# Designing a minibinder against a bacterial GYD domain-containing protein

The target is a bacterial GYD domain-containing protein.

Target sequence: MATYTLLTHLTPDAVKSPTDMIRLEQAVADRIRKDCPEVRWLSSYAILGPCDYLDLFEAPDEMAAAKVAAIVRSFGHARTETWTAVPWERFKLVVATAA

Starting binder sequence: SEEERAEEMFRILEEVLRERGIEYDRLSERSVMARFRTSRGNETRLLISVRNEEMPNLLIIAKARFEDRGEVAFVIASIGLEVTRRFEEAN

Every structure and every effect on binding described here is computed, not measured.

## Trial 1

Mutating the binder from L to A at position 59 and N to S at position 91 is predicted to be strongly deleterious. Binder L59, in strand 4, only grazes target residues I47 to P50, and N91 has no lasting contact, yet the variant cannot be placed reliably. Such sparse contacts do not explain the loss; L59 may support the binder's own fold. The starting design remains the incumbent.

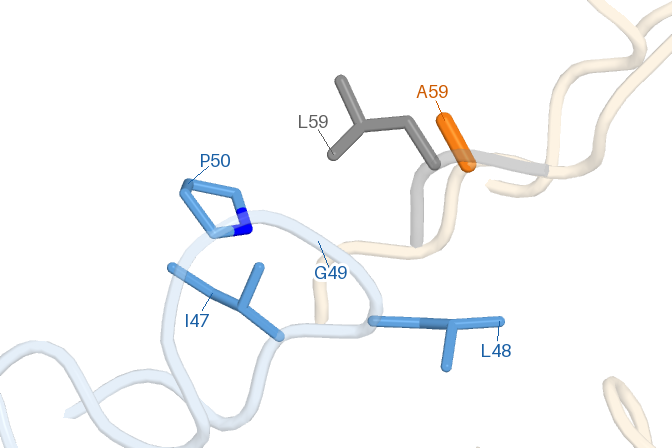
L to A at position 59, with the old side chain gray, the new one orange, and target I47, L48, G49 and P50 blue. Dashes in these pictures mark polar contacts in a single prediction; the description keeps to bonds found in a majority of the models.

## Trial 2

A to H at position 64 with F to H at position 66 underperforms badly in silico. In the incumbent, the backbone of loop residue A64 hydrogen-bonds to that of target S44, while F66, in helix 2, rests against target A29, I32 and W41. The variant's placement is uncertain. Polar histidine plausibly suits that hydrophobic patch poorly, although either mutation could be responsible.

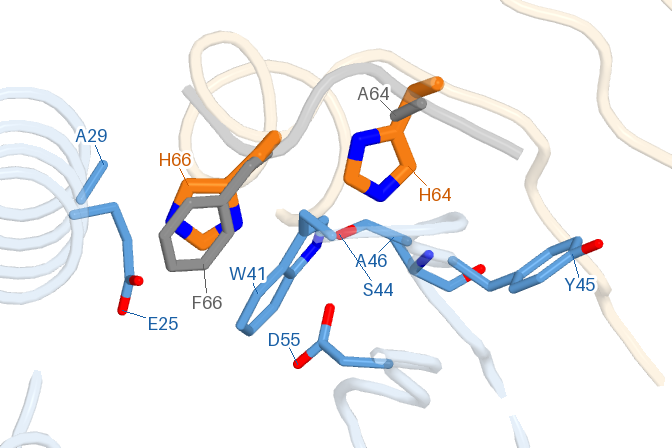
A to H at position 64 and F to H at position 66, near target A29, W41 and S44.

## Trial 3

R to K at position 69 with I to E at position 76 is inferior by the score. In helix 2, binder R69 forms salt bridges with target E25 and D55; lysine keeps D55 but loses E25. Binder E76 hydrogen-bonds to the backbone of target I47 and L48 but gives up isoleucine's packing against L48. The lost charge pairing, or the cost of partly burying a carboxylate, may outweigh the new bonds.

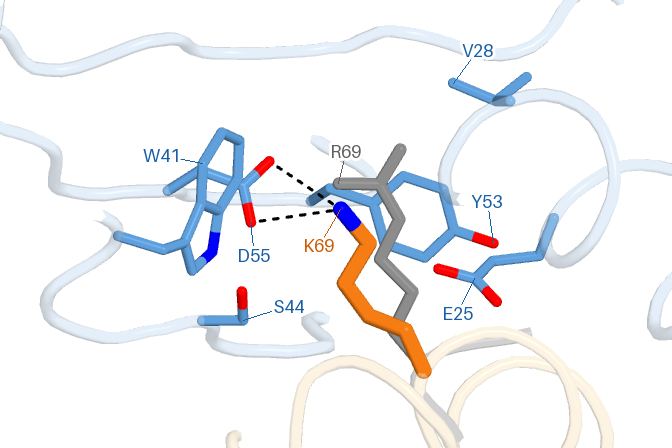
R to K at position 69, with target E25, S44, Y53 and D55.

## Trial 4

F to G at position 74 is predicted to be deleterious. The incumbent's ring projects from helix 2 onto target V15, S17, P18 and M21, and without it no dependable binding mode emerges. Glycine removes the packing surface and tends to loosen helices, so both effects may contribute.

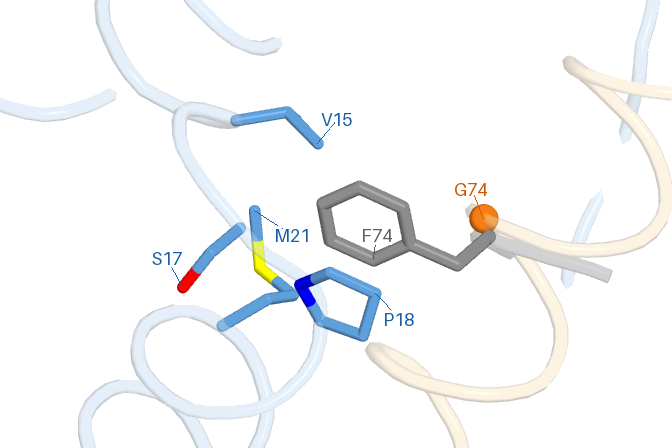
F to G at position 74, beside target V15, S17, P18 and M21.

## Trial 5

Together, I to L at position 60 and R to L at position 69 are predicted to destabilize the complex severely. Binder I60, in strand 4, meets target L48 through both backbone hydrogen bonding and packing. The variant's contacts cannot be assigned, but leucine cannot replace the salt bridges of binder R69, making that mutation the likelier cause.

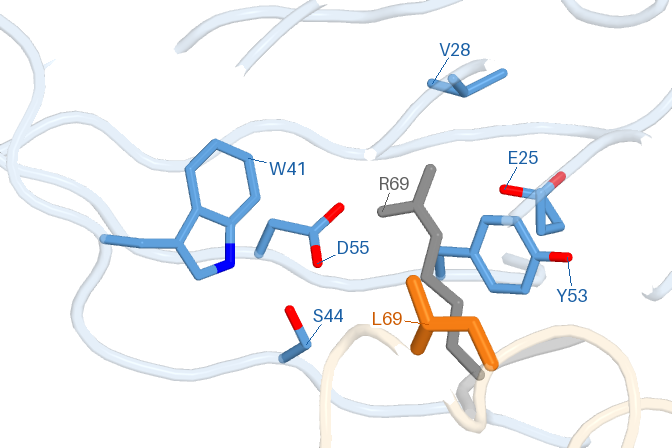
R to L at position 69, among target E25, W41, Y53 and D55.

## Trial 6

V to A at position 72 is predicted to be neutral and is not retained. This helix 2 residue loses most of its contact with target A46, while binder A62 gains packing against the same residue. One contact may compensate for the other.

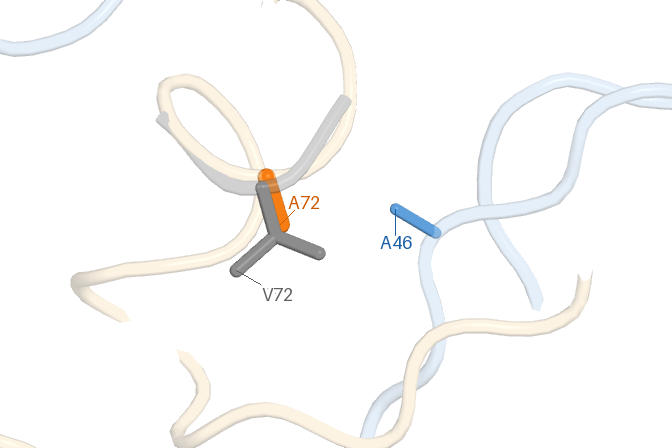
V to A at position 72, opposite target A46.

## Trial 7

The variant with I to M at position 60 and A to Y at position 62 is far inferior by the score. Binder I60 and A62 pair through their backbones with target L48 and A46, respectively, joining strand 4 to a target strand. The variant has no well-defined bound arrangement. Strand pairing requires close approach, which a bulky tyrosine could obstruct, though methionine may share the blame.

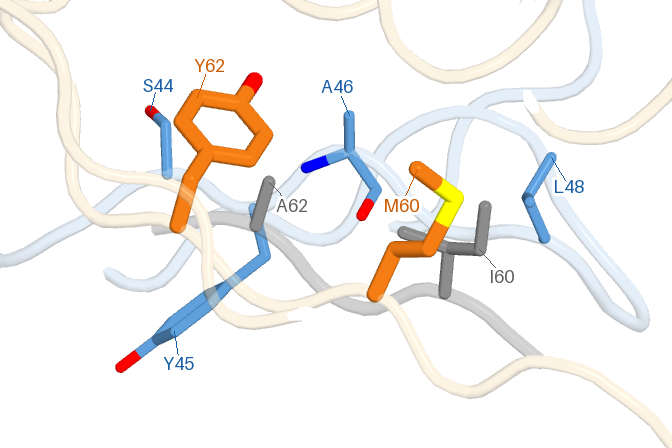
I to M at position 60 and A to Y at position 62, along target Y45, A46 and L48.

## Trial 8

E to K at position 67 with E to R at position 71 greatly underperforms in silico. On the incumbent's helix 2, E67 brushes target Q26 and R33, and E71 lies against target I22. With both charges reversed, the binder's position becomes unclear. Repulsion from target R33 is conceivable, but these contacts offer no firm explanation.

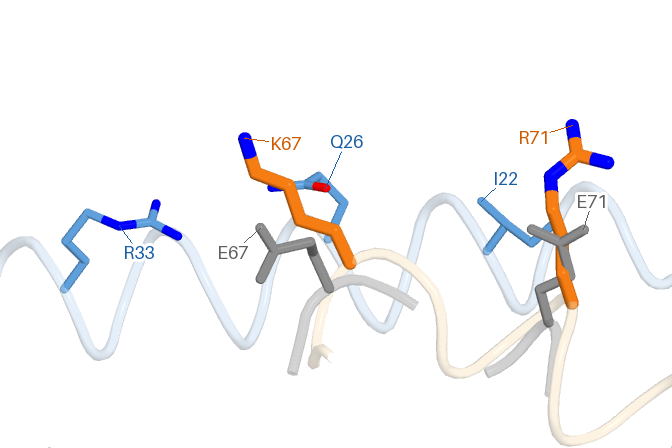
E to K at position 67 and E to R at position 71, near target I22, Q26 and R33.

## Trial 9

A to I at position 62 with F to Y at position 74 is predicted to be highly deleterious. No trustworthy model of the complex results. Branched isoleucine may crowd the backbone pairing with target A46, while tyrosine adds a hydroxyl to the ring that contacts target V15 and P18. This trial cannot separate their effects.

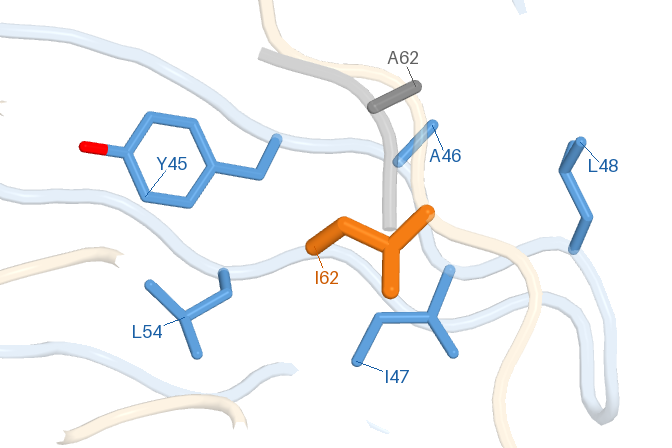
A to I at position 62, with target Y45, A46, I47 and L48.

## Trial 10

E to L at position 67 is predicted to be beneficial, and the variant becomes the incumbent. Where glutamate only skims target Q26 and R33, leucine packs against Q26. Even polar glutamine has methylene groups, which probably offer leucine a compatible surface.

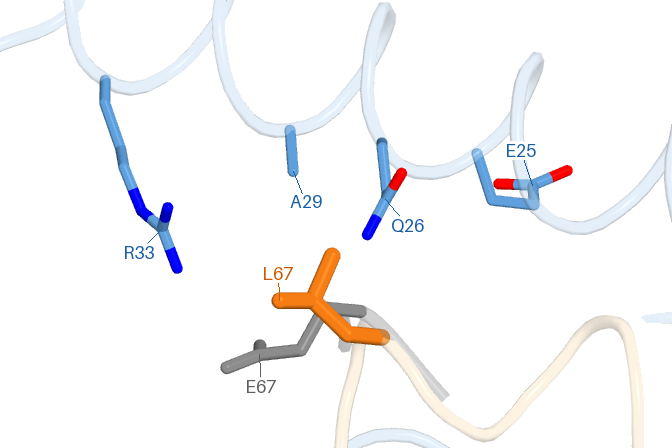
E to L at position 67, facing target E25, Q26, A29 and R33.

## Trial 11

F to Y at position 74 with I to L at position 76 outperforms the incumbent in silico, and both mutations are carried forward. Binder Y74 keeps target V15, S17 and P18 but loses M21; binder L76 still covers target A46, I47 and L48. Binder F66 also regains packing against target I32, suggesting a subtly better seating of helix 2. Neither mutation earns sole credit, but tyrosine's acceptance here points to position 62 as the problem in trial 9.

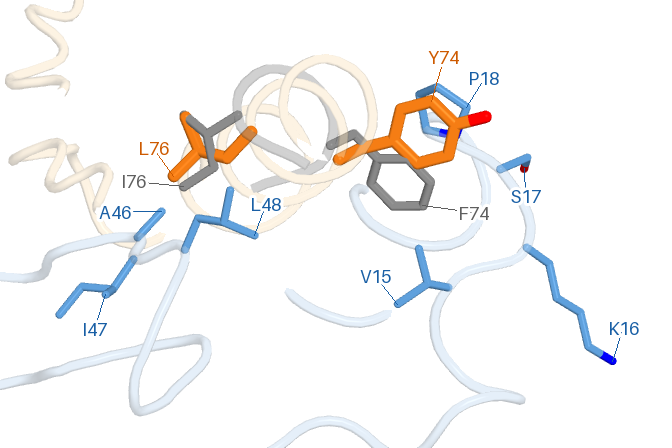
F to Y at position 74 and I to L at position 76, with target V15 to P18 and A46 to L48.

## Trial 12

L to D at position 58 is predicted to destabilize the complex greatly. Binder L58, in strand 4, has only marginal contact with target L48 in the incumbent, yet the variant finds no convincing fit. Aspartate is a poor strand former and brings charge near a hydrophobic residue, either of which could matter more than the lost contact.

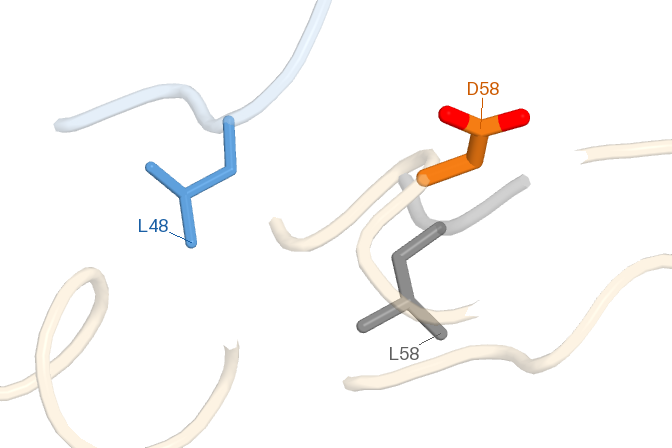
L to D at position 58, next to target L48.

## Trial 13

R to L at position 69, now tested alone, is much inferior by the score. Arginine lies against target E25 and Y53 while forming salt bridges with E25 and D55; with leucine, the interface is unresolved. Taken with trials 3 and 5, this suggests that the acidic site favors both the charge and the reach of arginine's guanidinium group.

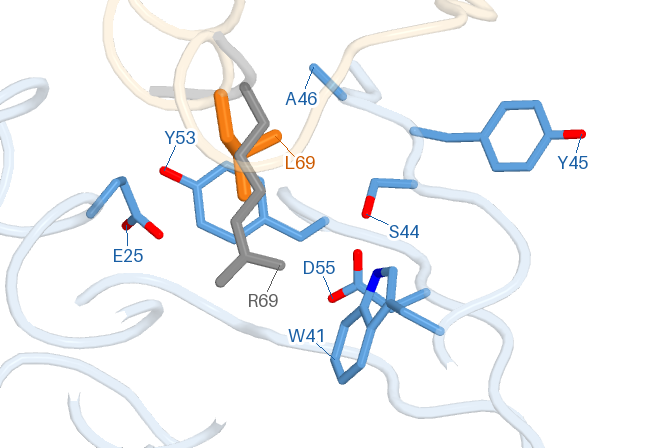
R to L at position 69, surrounded by target E25, S44, Y53 and D55.

## Trial 14

With V to I at position 72 and L to V at position 76, the design underperforms in silico. Binder I72 preserves contact with target A46, but the shorter V76 retains only target L48, losing A46 and I47. Reduced hydrophobic coverage at position 76 is a plausible cause, though it is not isolated.

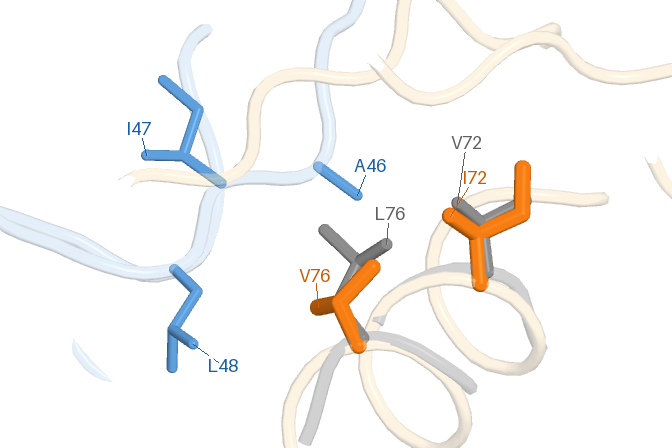
V to I at position 72 and L to V at position 76, over target A46, I47 and L48.

## Trial 15

R to K at position 69 with A to L at position 73 is predicted to be strongly deleterious. In helix 2, L73 makes fuller contact than alanine, reaching target A46, D52 and Y53. However, lysine again loses the salt bridge to target E25, and binder F66 loses target V28. The added packing apparently cannot offset these losses.

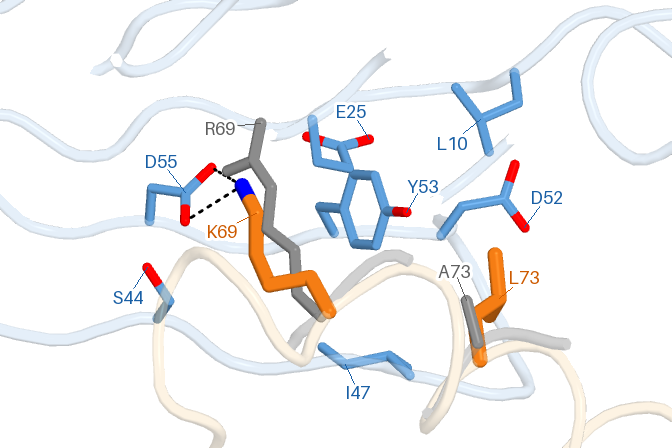
R to K at position 69 and A to L at position 73, with target E25, D52, Y53 and D55.

## Trial 16

R to L at position 40 with A to L at position 62 underperforms by a wide margin in silico. The incumbent's loop residue R40 scarcely reaches target Q26, whereas A62 pairs with the backbone of target A46. The variant cannot be positioned with confidence. Every enlargement tried at position 62 shares this result, suggesting limited room, although each comes with another mutation.

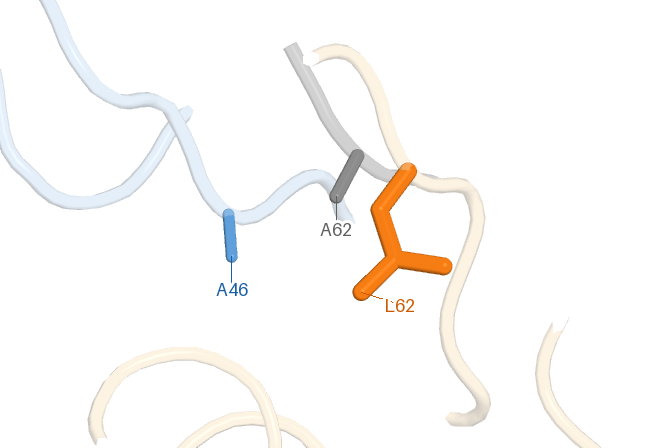
A to L at position 62, beside target A46.

## Trial 17

A to V at position 64 and L to R at position 81 are jointly predicted to stabilize the complex, and both enter the incumbent. Binder V64 keeps the backbone hydrogen bond to target S44 and adds packing against S44 and Y45. Position 81, in helix 2, has no persistent target contact before or after. Valine is thus the more evident contributor, but an indirect effect of arginine remains possible.

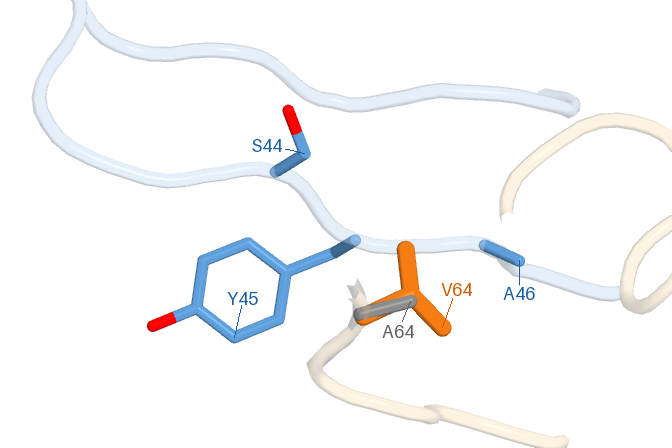
A to V at position 64, alongside target S44, Y45 and A46.

## Trial 18

K to F at position 63 with A to L at position 73 is inferior by the score. In strand 4, phenylalanine rests on target Y45 as lysine does, while binder L73 engages target L10, D52 and Y53. Elsewhere, binder A62 gains packing against target A46, but binder L58 and F66 lose target L48 and I32, respectively. The added bulk may shift the interface unfavorably.

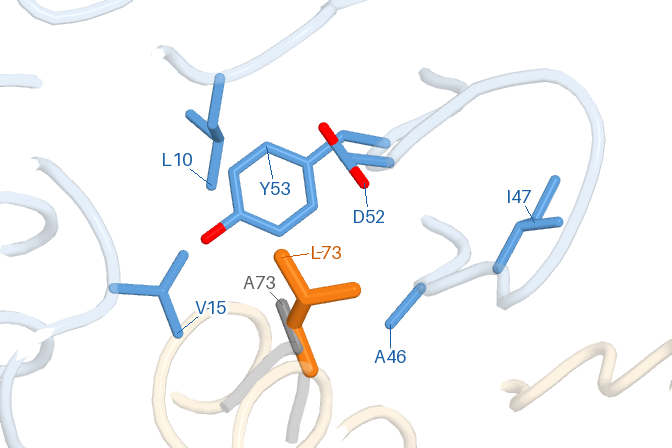
A to L at position 73, near target L10, D52 and Y53.

## Trial 19

A to L at position 73 with A to K at position 77 is superior by the score, and both mutations are kept. Binder L73 again meets target L10, D52 and Y53, and binder L58 again loses target L48. One helical turn from L73, K77 replaces alanine's glancing contacts with packing against target V15 and a salt bridge to target D52. The contrast with trials 15 and 18 suggests that leucine's accompanying mutation decides the outcome, although neither change is tested alone.

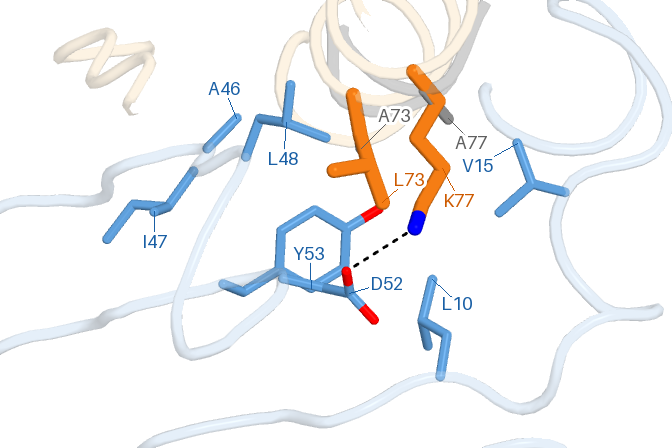
A to L at position 73 and A to K at position 77, with target L10, V15, D52 and Y53.

## What the target favors

The design from trial 19 is the best overall and far outperforms the starting binder in silico. Its new residues are V64, L67, L73, Y74, L76, K77 and R81, and its interface is predicted with confidence.

Final binder sequence: SEEERAEEMFRILEEVLRERGIEYDRLSERSVMARFRTSRGNETRLLISVRNEEMPNLLIIAKVRFLDRGEVLYVLKSIGREVTRRFEEAN

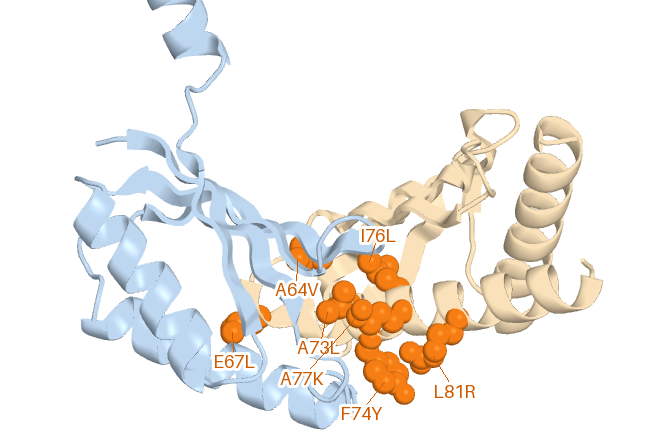
The final complex, with the target pale blue, the binder pale orange, and side chains that differ from the start as orange spheres.

The predictions favor a binder that pairs a strand with the target and lays a helix alongside. Binder positions 60, 62 and 64 hydrogen-bond to the backbone of target L48, A46 and S44. Isoleucine, a small alanine and valine, respectively, serve best among the combinations tried.

On helix 2, they favor aromatic rings at positions 66 and 74, leucine at 67, and enough hydrophobic reach at 76 to cover target A46 to L48. Position 72 accepts valine or alanine. Positive charges complement the target's acids: arginine at 69 for E25 and D55, and lysine at 77, accompanied by leucine at 73, for D52.

They disfavor replacing binder R69, stripping position 74 to glycine, or placing aspartate at 58. On the weaker evidence of paired mutations, they also argue against bulk at 62, alanine at 59, histidines at 64 and 66, and positive charges at 67 and 71.